# Minibinder substitutions against ribosomal RNA small subunit methyltransferase I

The target is ribosomal RNA small subunit methyltransferase I from unclassified Elusimicrobiota.

Target sequence: MSGGVLHVVATPIGNLSDISPRALEVIKASDWVACEDTRRTLKLFNHYGITRRLVTLIGPKERAQSAKILRLLEEGQSVALLTDAGTPALSDPGNLLVASAREAGISVLPVPGPSAPAALASVSGLCADGFIFLGFLPRKKSKIRKELESSSSLGIPVIFFESPYRVQETLGIALEVLGPDARCVVGREMTKKFEEYVSGTLAQVAEKLSAKEMLGEFTVLIAPKP

Starting binder sequence: GGSVKRPGRAITVHFSESASWQKMAAIFARLVEILIEDGLSLRTILRFIARQRPFSRRMLSPRDHRRMKRVLRRLRVVARRGVARNDAARQ

Backbone model:
């Protein structure tokens, strides 16, 4: 079977300069770019002077959109699927497309890049055995507690994203579940101009963040007590 | 390094290359327990366990992979018993 190529391309967390030269080359050479967030993708394109045809891959319509992209690939066209490596998809909207392409004998190749949980883990000093990435936590407090309890029982650090509006509440729940002496590292606005990293015990970090106006995106790492 | 995705949630466990087979086994065992507690179907839990075999082969020496295979077989039994208890409790 002679078919196209599907490249799975990691995109920047927040600094467009973090995109690799090879990712740019692949995007520019692809017939189509598949993305979840058209607005974010166009910002990247405008910054680098890229013009490429876009096709969306939106969670609720993933099956239909995956079939459309698969037809392009079967026709011999190339597609760059942009993944949000900084905020890995909660439902993994590219999974059906990747699985379908592999089953159809389409070449599927990765273009590695930035990852917010990996970036925070790398500067923490706490992830010798690895870490658990939870993505975004549930909205309800009881579900947040259950998630933190079950995940921390694995005995390695937990990493999750949080909004400025919820981070104090979530750290409060984490204090109850993991205790005040758990080690914590928080990255705010990672890779951006005013990025900030706050570390210490969970109690210390919760206190430091309670005194601030809460802006931007948060990535939180908490290592349970030994 | 490598990672393992938890079924039904966008949750990923990332193992460093220095993680021991015993640590991996303990984490897999606890994950299976969590999946049972969360009420996932037996089919989903068994699929999760099956996926850990090729992952473990990539991450571990042949000797440690053989040890892990025995653990994964035992976890299939744990899953069957755990789901059966959940089904009985709903009666």
């Amino acid at each position: 079977m002679s078919g196209g190529v599907l490249h799975v391309v990691a995109t920047p967390i927040g600094n467009l300069s973090d995109i690799s030269p090879r990712a740019l080359e692949v995007i520019k050479a692809s017939d189509w770019v598949a993305c979840e967030d058209t607005r974010r993708t166009l910002k990247l394109f405008n910054h680098y002077g890229i013009t490429r045809r876009l096709v969306t891959l939106i969670g609720p319509k993933e099956r239909a959109q995956s079939a459309k992209i698969l037809r392009l690939l079967e026709e011999g066209q190339s597609v760059a699927l942009l993944t949000d490596a900084g905020t890995p998809a909660l439902s993994d909207p590219g999974n059906l497309l990747v699985a379908s392409a592999r089953e159809a004998g389409i070449s599927v190749l990765p273009v590695p890049g930035p990852s917010a949980p990996a970036a925070l883990a790398s500067v923490s000093g706490l992830c010798a055995d690895g870490f658990i990435f939870l993505g975004f936590l549930p909205r309800k407090k009881s579900k947040i507690r259950k998630e933190l309890e079950s995940s921390s029982s694995l005995g390695i650090p937990v990493i999750f994203f949080e909004s400025p509006y919820r981070v104090q509440e979530t750290l409060g729940i984490a204090l109850e579940v993991l205790g005040p002496d758990a080690r914590c590292v928080v990255g705010r606005e990672m890779t951006k101009k005013f990025e900030e990293y706050v570390s210490g015990t969970l109690a210390q970090v919760a206190e430091k963040l309670s005194a601030k106006e809460m802006l931007g995106e948060f990535t939180v790492l908490i290592a349970p007590k030994p | 390094g490598g990672s393992v995705k938890r079924p039904g949630r966008a949750i990923t466990v990332h193992f460093s290359e220095s993680a021991s087979w015993q640590k991996m086994a303990a984490i897999f065992a606890r994950l299976v327990e969590i999946l049972i507690e969360d009420g996932l179907s037996l089919r989903t839990i068994l699929r999760f366990i099956a996926r850990q075999r090729p992952f473990s082969r990539r991450m571990l020496s042949p000797r440690d992979h053989r040890r892990m295979k025995r653990v994964l077989r035992r976890l299939r039994v744990v899953a069957r018993r755990g789901v059966a208890r959940n089904d009985a409790a709903r009666q």

None of these binders has been made or assayed; every structure and outcome is a computed prediction.

Step 1. Q: What does K23->H, in the binder's first helix, do to the starting design? A: It ranks worse. Neither the lysine version nor the one with the shorter, mostly uncharged histidine can be placed reliably on the target, so contacts cannot explain the difference. The start remains the running best.

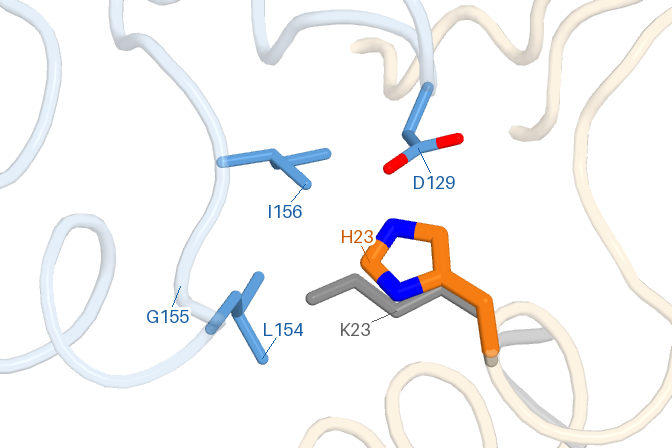
Binder K23->H near target D129, L154, G155 and I156, with the old side chain gray, the new one orange and target residues blue. These views use one predicted model apiece and draw its polar contacts as dashes; the description keeps to bonds found in a majority of the models.

Step 2. Q: How does R30->L, farther along that helix, fare? A: The substitution is predicted to be deleterious and is dropped. Leucine gives up arginine's charge and hydrogen-bonding groups, but the binding mode is uncertain with either residue, so no particular interaction can be blamed.

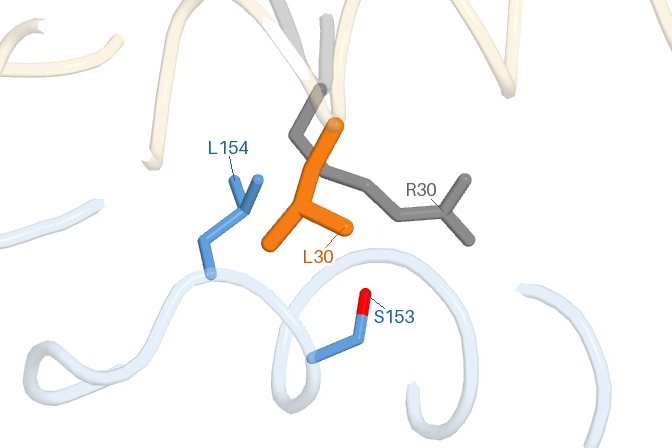
Binder R30->L beside target S153 and L154.

Step 3. Q: What happens with I11->M, in the loop before the binder's second strand? A: It ranks far better and becomes the running best. The binder previously had no well-defined placement; now M11 rests against target I132, L134 and S151. Flexible, unbranched methionine may fit this largely hydrophobic patch in a way that branched isoleucine cannot.

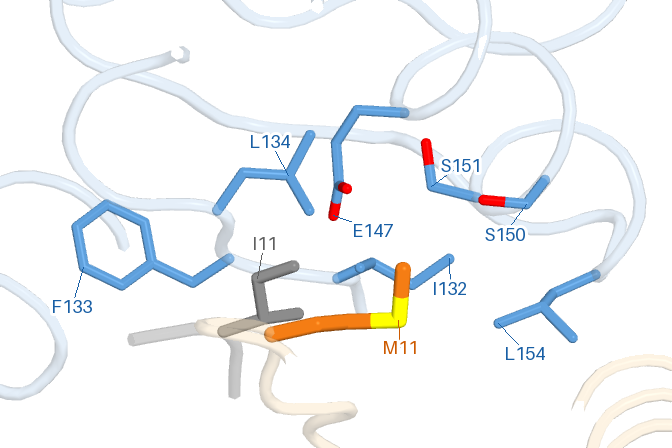
Binder I11->M among target I132, F133, L134, E147, S150, S151 and L154.

Step 4. Q: And H14->F, on the binder's second strand? A: This is predicted to be neutral, so H14 stays. Both residues lie against target F131 and form a backbone hydrogen bond with it. Phenylalanine also reaches target P88 and F133, while binder R6 loses its hydrogen bond to target S150. The gains and the loss may cancel.

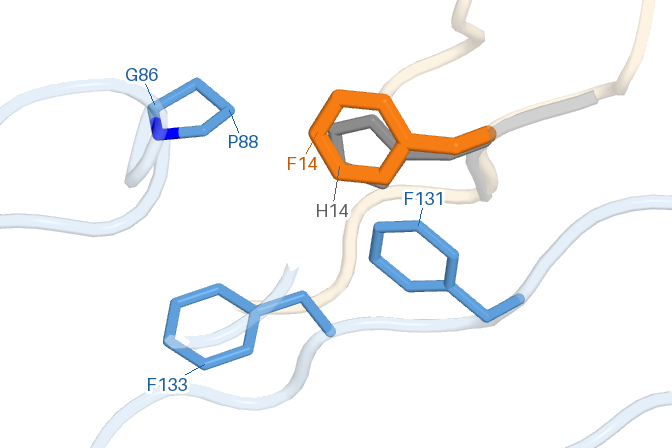
Binder H14->F with target G86, P88, F131 and F133.

Step 5. Q: What is the effect of S41->T, in a binder loop? A: The variant ranks about the same and is not kept. Neither serine nor threonine makes a lasting contact with the target, which probably leaves the added methyl group with little to influence.

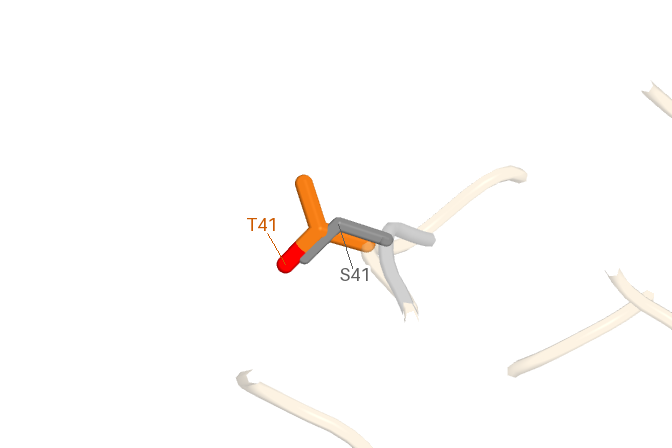
Binder S41->T, with no target residue near enough to draw.

Step 6. Q: How does K23->S in the first helix compare with the running best? A: It is predicted to diminish binding, and lysine is retained. Binder K23 lies against target D129 and hydrogen-bonds to the backbone of target G155. Serine only grazes D129 and loses that bond, suggesting that length and positive charge are useful beside this acidic residue.

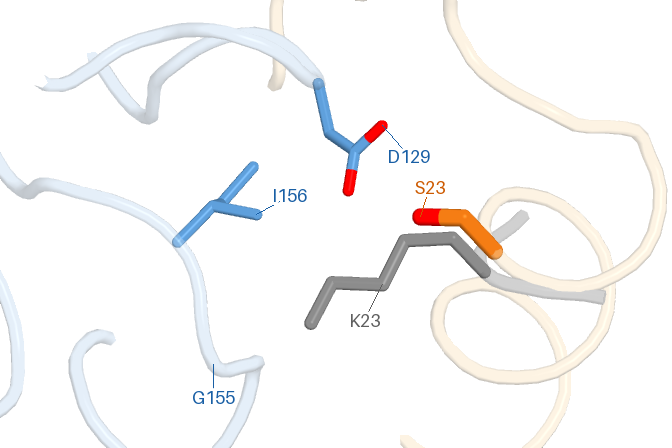
Binder K23->S near target D129, G155 and I156.

Step 7. Q: What comes of F15->Q, on the second strand? A: It ranks far worse and is discarded. Binder F15 only brushes target D129 and G130, yet with glutamine the complex has no reliable arrangement. Such light contacts do not explain so large a drop; perhaps the aromatic ring supports the binder's own fold.

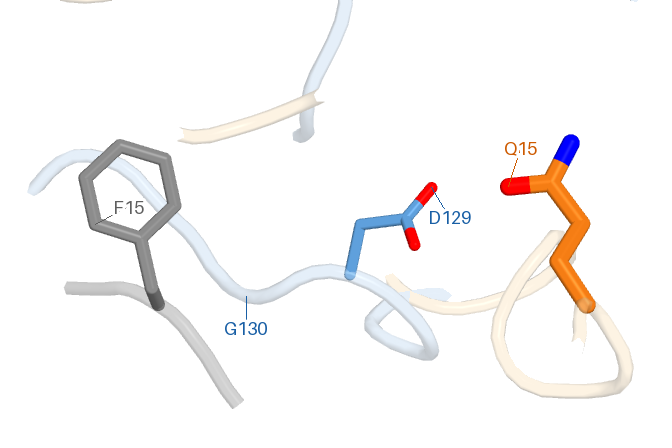
Binder F15->Q, overlaid on the earlier design's pose, beside target D129 and G130.

Step 8. Q: What about R30->Q in the first helix? A: The change is predicted to be strongly deleterious, so R30 stays. Arginine hydrogen-bonds to target S153 and packs against both S153 and target L154. Glutamine preserves the bond and the L154 contact but loses the packing against S153. Arginine's reach or charge seems to matter beyond the hydrogen bond alone.

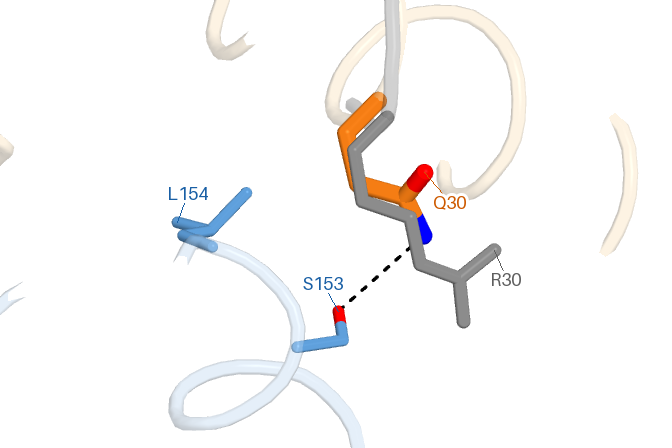
Binder R30->Q next to target S153 and L154.

Step 9. Q: What happens when R9->D, in the loop before the second strand, is paired with L31->M in the first helix? A: The pair ranks far worse, and neither is kept. In the running best, binder R9 forms a salt bridge with target E147, despite the positive target K146 nearby, and binder L31 meets target L154. The variant cannot be placed with confidence. Charge reversal is a plausible cause, but its effect cannot be separated from the methionine's.

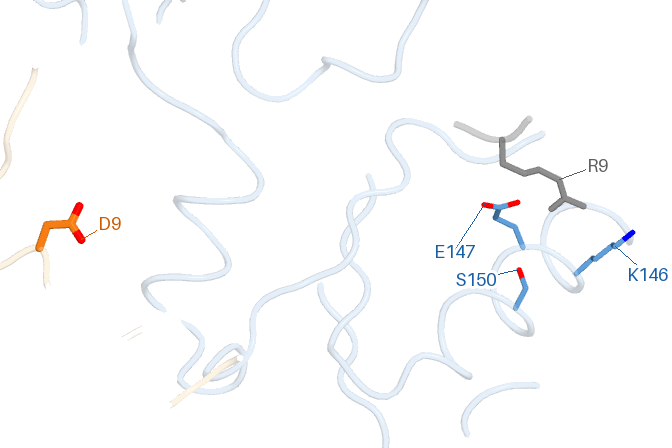
Binder R9->D, overlaid on the earlier design's pose, with target K146, E147 and S150.

Step 10. Q: How does A19->V, in the loop leading into the first helix, fare? A: It is predicted to boost binding and joins the running best. Alanine and valine both sit against target D129, so no new partner accounts for the gain. The larger valine may simply fill the space more snugly.

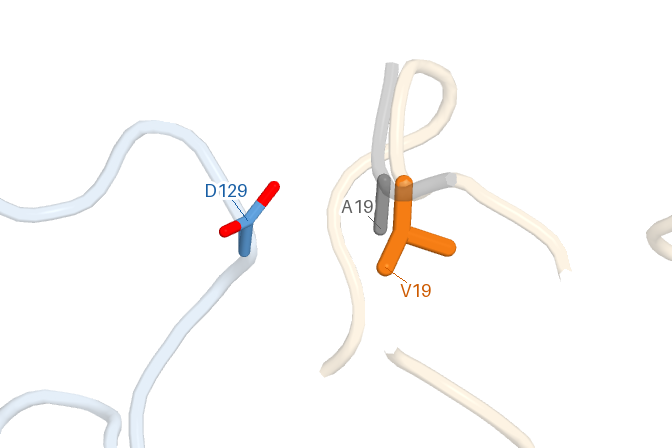
Binder A19->V beside target D129.

Step 11. Q: What do F15->Y on the strand and V19->I in the following loop do together? A: They rank worse, leaving F15 and V19 in place. Tyrosine skims target D129 and G130 as phenylalanine does, and isoleucine keeps valine's contact with D129. The contacts offer no explanation, and either the added hydroxyl or the extra bulk could be responsible.

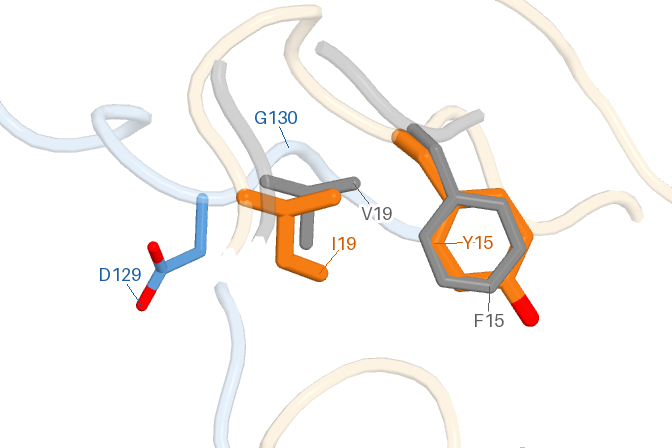
Binder F15->Y and V19->I near target D129 and G130.

Step 12. Q: What follows from R9->D with S18->E, in the loops at either end of the second strand? A: The combination is predicted to diminish binding sharply and is set aside. Binder R9's salt bridge with target E147 gives way to neighboring negative charges. Binder S18 hydrogen-bonds to the backbone of target A128, whereas glutamate finds no stable partner. Both changes look unfavorable, though their shares are unknown.

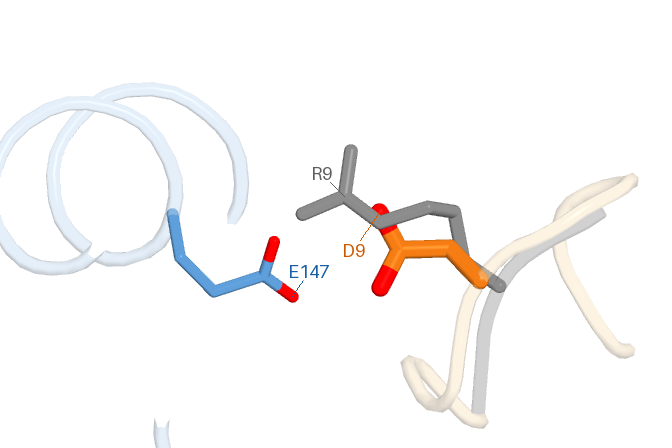
Binder R9->D beside target E147.

Step 13. Q: How about the adjacent loop substitutions R9->P and A10->L? A: This variant ranks far worse, so the running best is unchanged. Beforehand, binder R9 pairs with target E147 and binder A10 lightly touches target F133 and L134; afterward, the binding mode is uncertain. Proline removes the charge and restricts the backbone, while leucine adds bulk, and either might unsettle the loop.

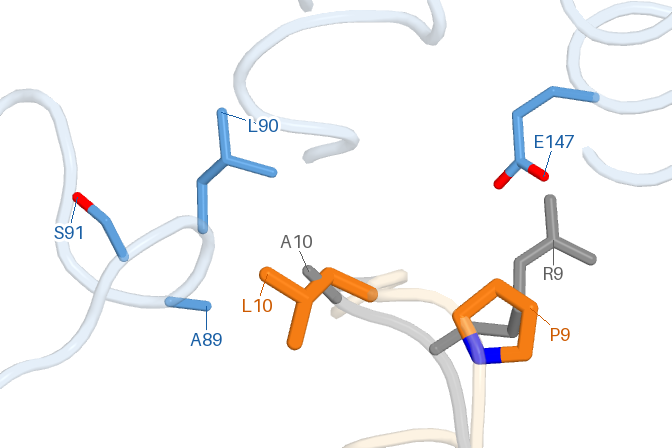
Binder R9->P and A10->L with target A89, L90, S91 and E147.

Step 14. Q: What does A10->N do in that same loop? A: It is predicted to be beneficial and is carried forward. Asparagine keeps alanine's glancing contacts with target F133 and L134 and just reaches target L90. That small difference hardly explains the gain, although a polar amide may suit the target backbone nearby.

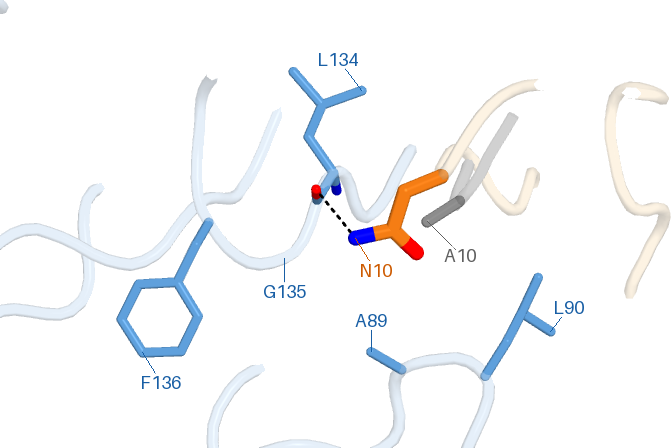
Binder A10->N among target A89, L90, L134, G135 and F136.

Step 15. Q: What is the result of R6->V, in a loop near the binder's N-terminus, plus H14->N on the second strand? A: The pair ranks better, and both enter the running best. Valine has no persistent target contact, but binder R9 takes over from R6 in hydrogen-bonding to target S150. N14 retains histidine's backbone bond and packing with target F131. The handover at S150 may help, though neither substitution can be credited alone.

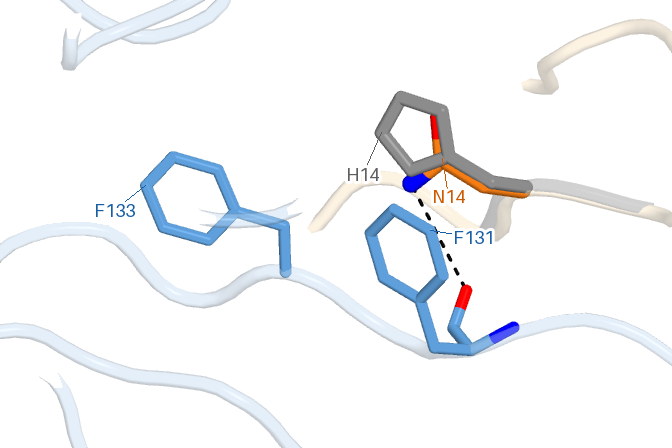
Binder H14->N beside target F131 and F133.

Step 16. Q: How do F15->V on the strand and I34->T in the first helix fare together? A: They are predicted to be highly deleterious and are not adopted. Valine keeps phenylalanine's faint contact with target D129 and G130. The more polar threonine loses isoleucine's packing against target S150, and binder I27 also parts from target L154 and I156. The helix appears less well seated, which either substitution could cause.

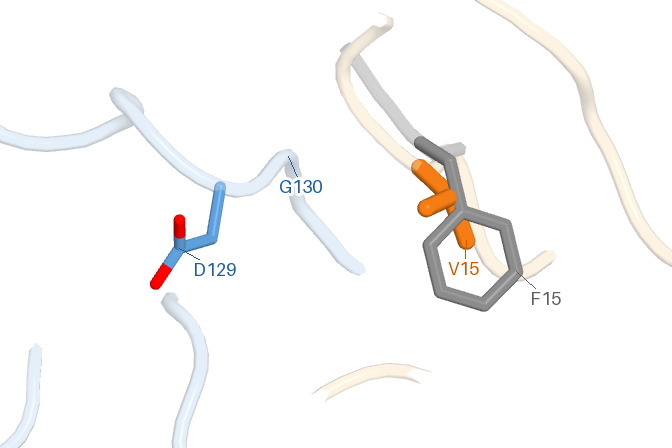
Binder F15->V near target D129 and G130.

Step 17. Q: What happens with T12->Y on the second strand and K23->Y in the first helix? A: The design ranks far worse, and both are dropped. Y12 keeps threonine's backbone bond with target F133, and it adds packing against target A89 and a hydrogen bond to that residue's backbone. Y23 still meets target D129 but lacks lysine's bond to target G155, and binder S18 loses its bond to target A128. The losses seem to outweigh the new contacts, though the roles of the two tyrosines cannot be separated.

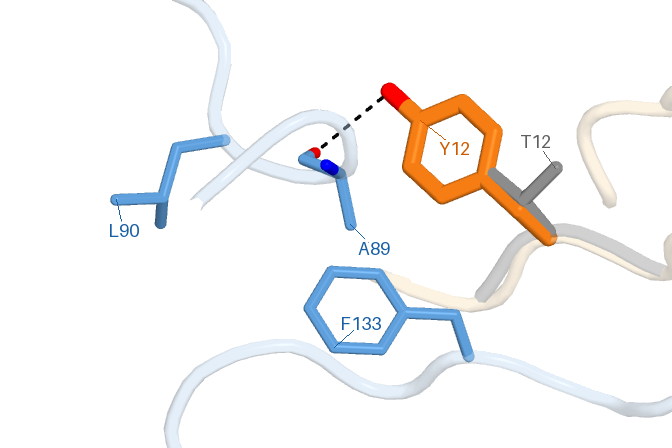
Binder T12->Y with target A89, L90 and F133.

The overall best is the design from step 15, which carries R6->V, A10->N, I11->M, H14->N and A19->V. It ranks far better than the start, and its interface is predicted with confidence.

Final binder sequence: GGSVKVPGRNMTVNFSESVSWQKMAAIFARLVEILIEDGLSLRTILRFIARQRPFSRRMLSPRDHRRMKRVLRRLRVVARRGVARNDAARQ

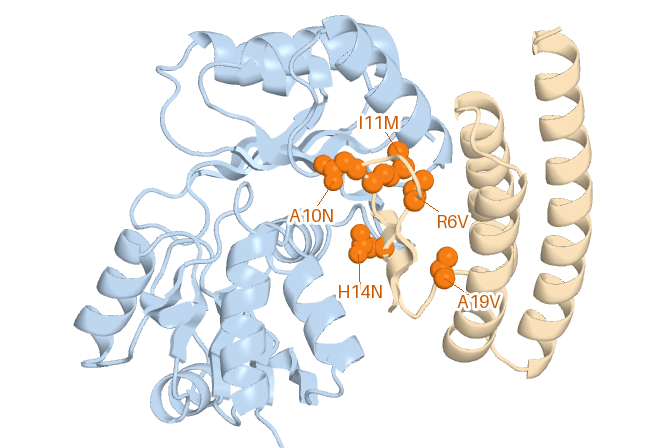
The whole final complex, with the target pale blue, the binder pale orange and side chains that differ from the start as orange spheres.

What does this target want from a binder? The predictions favor a strand that pairs with the target's own, through backbone bonds from binder T12 and N14 to target F133 and F131. The bond at position 14 persists with histidine, phenylalanine or asparagine. The clearest side-chain preference is for flexible, hydrophobic methionine at binder position 11, against target I132, L134 and S151. Beside it, the favored design has a positive R9 that engages target E147 and S150, and a polar N10 that, in the final model, hydrogen-bonds to the backbone of target L134.

Around target A128 and D129, the predictions favor small hydrogen-bonding residues, binder S16 and S18, and a modestly sized hydrophobic V19. The binder's helix does best with long, positive side chains at K23, reaching target D129 and G155, and at R30, reaching target S153 and L154. Its hydrophobic I27, L31 and I34 cover the surface formed by target S150, L154 and I156.

The predictions argue against replacing binder K23 or R30, and against changing F15, however light its target contacts look. Variants with aspartate or proline at binder position 9, glutamate at 18 or threonine at 34 are also disfavored, although that evidence comes only from paired substitutions. Extra aromatic contacts along the strand bring no predicted gain in these variants, where hydrogen bonds are lost elsewhere.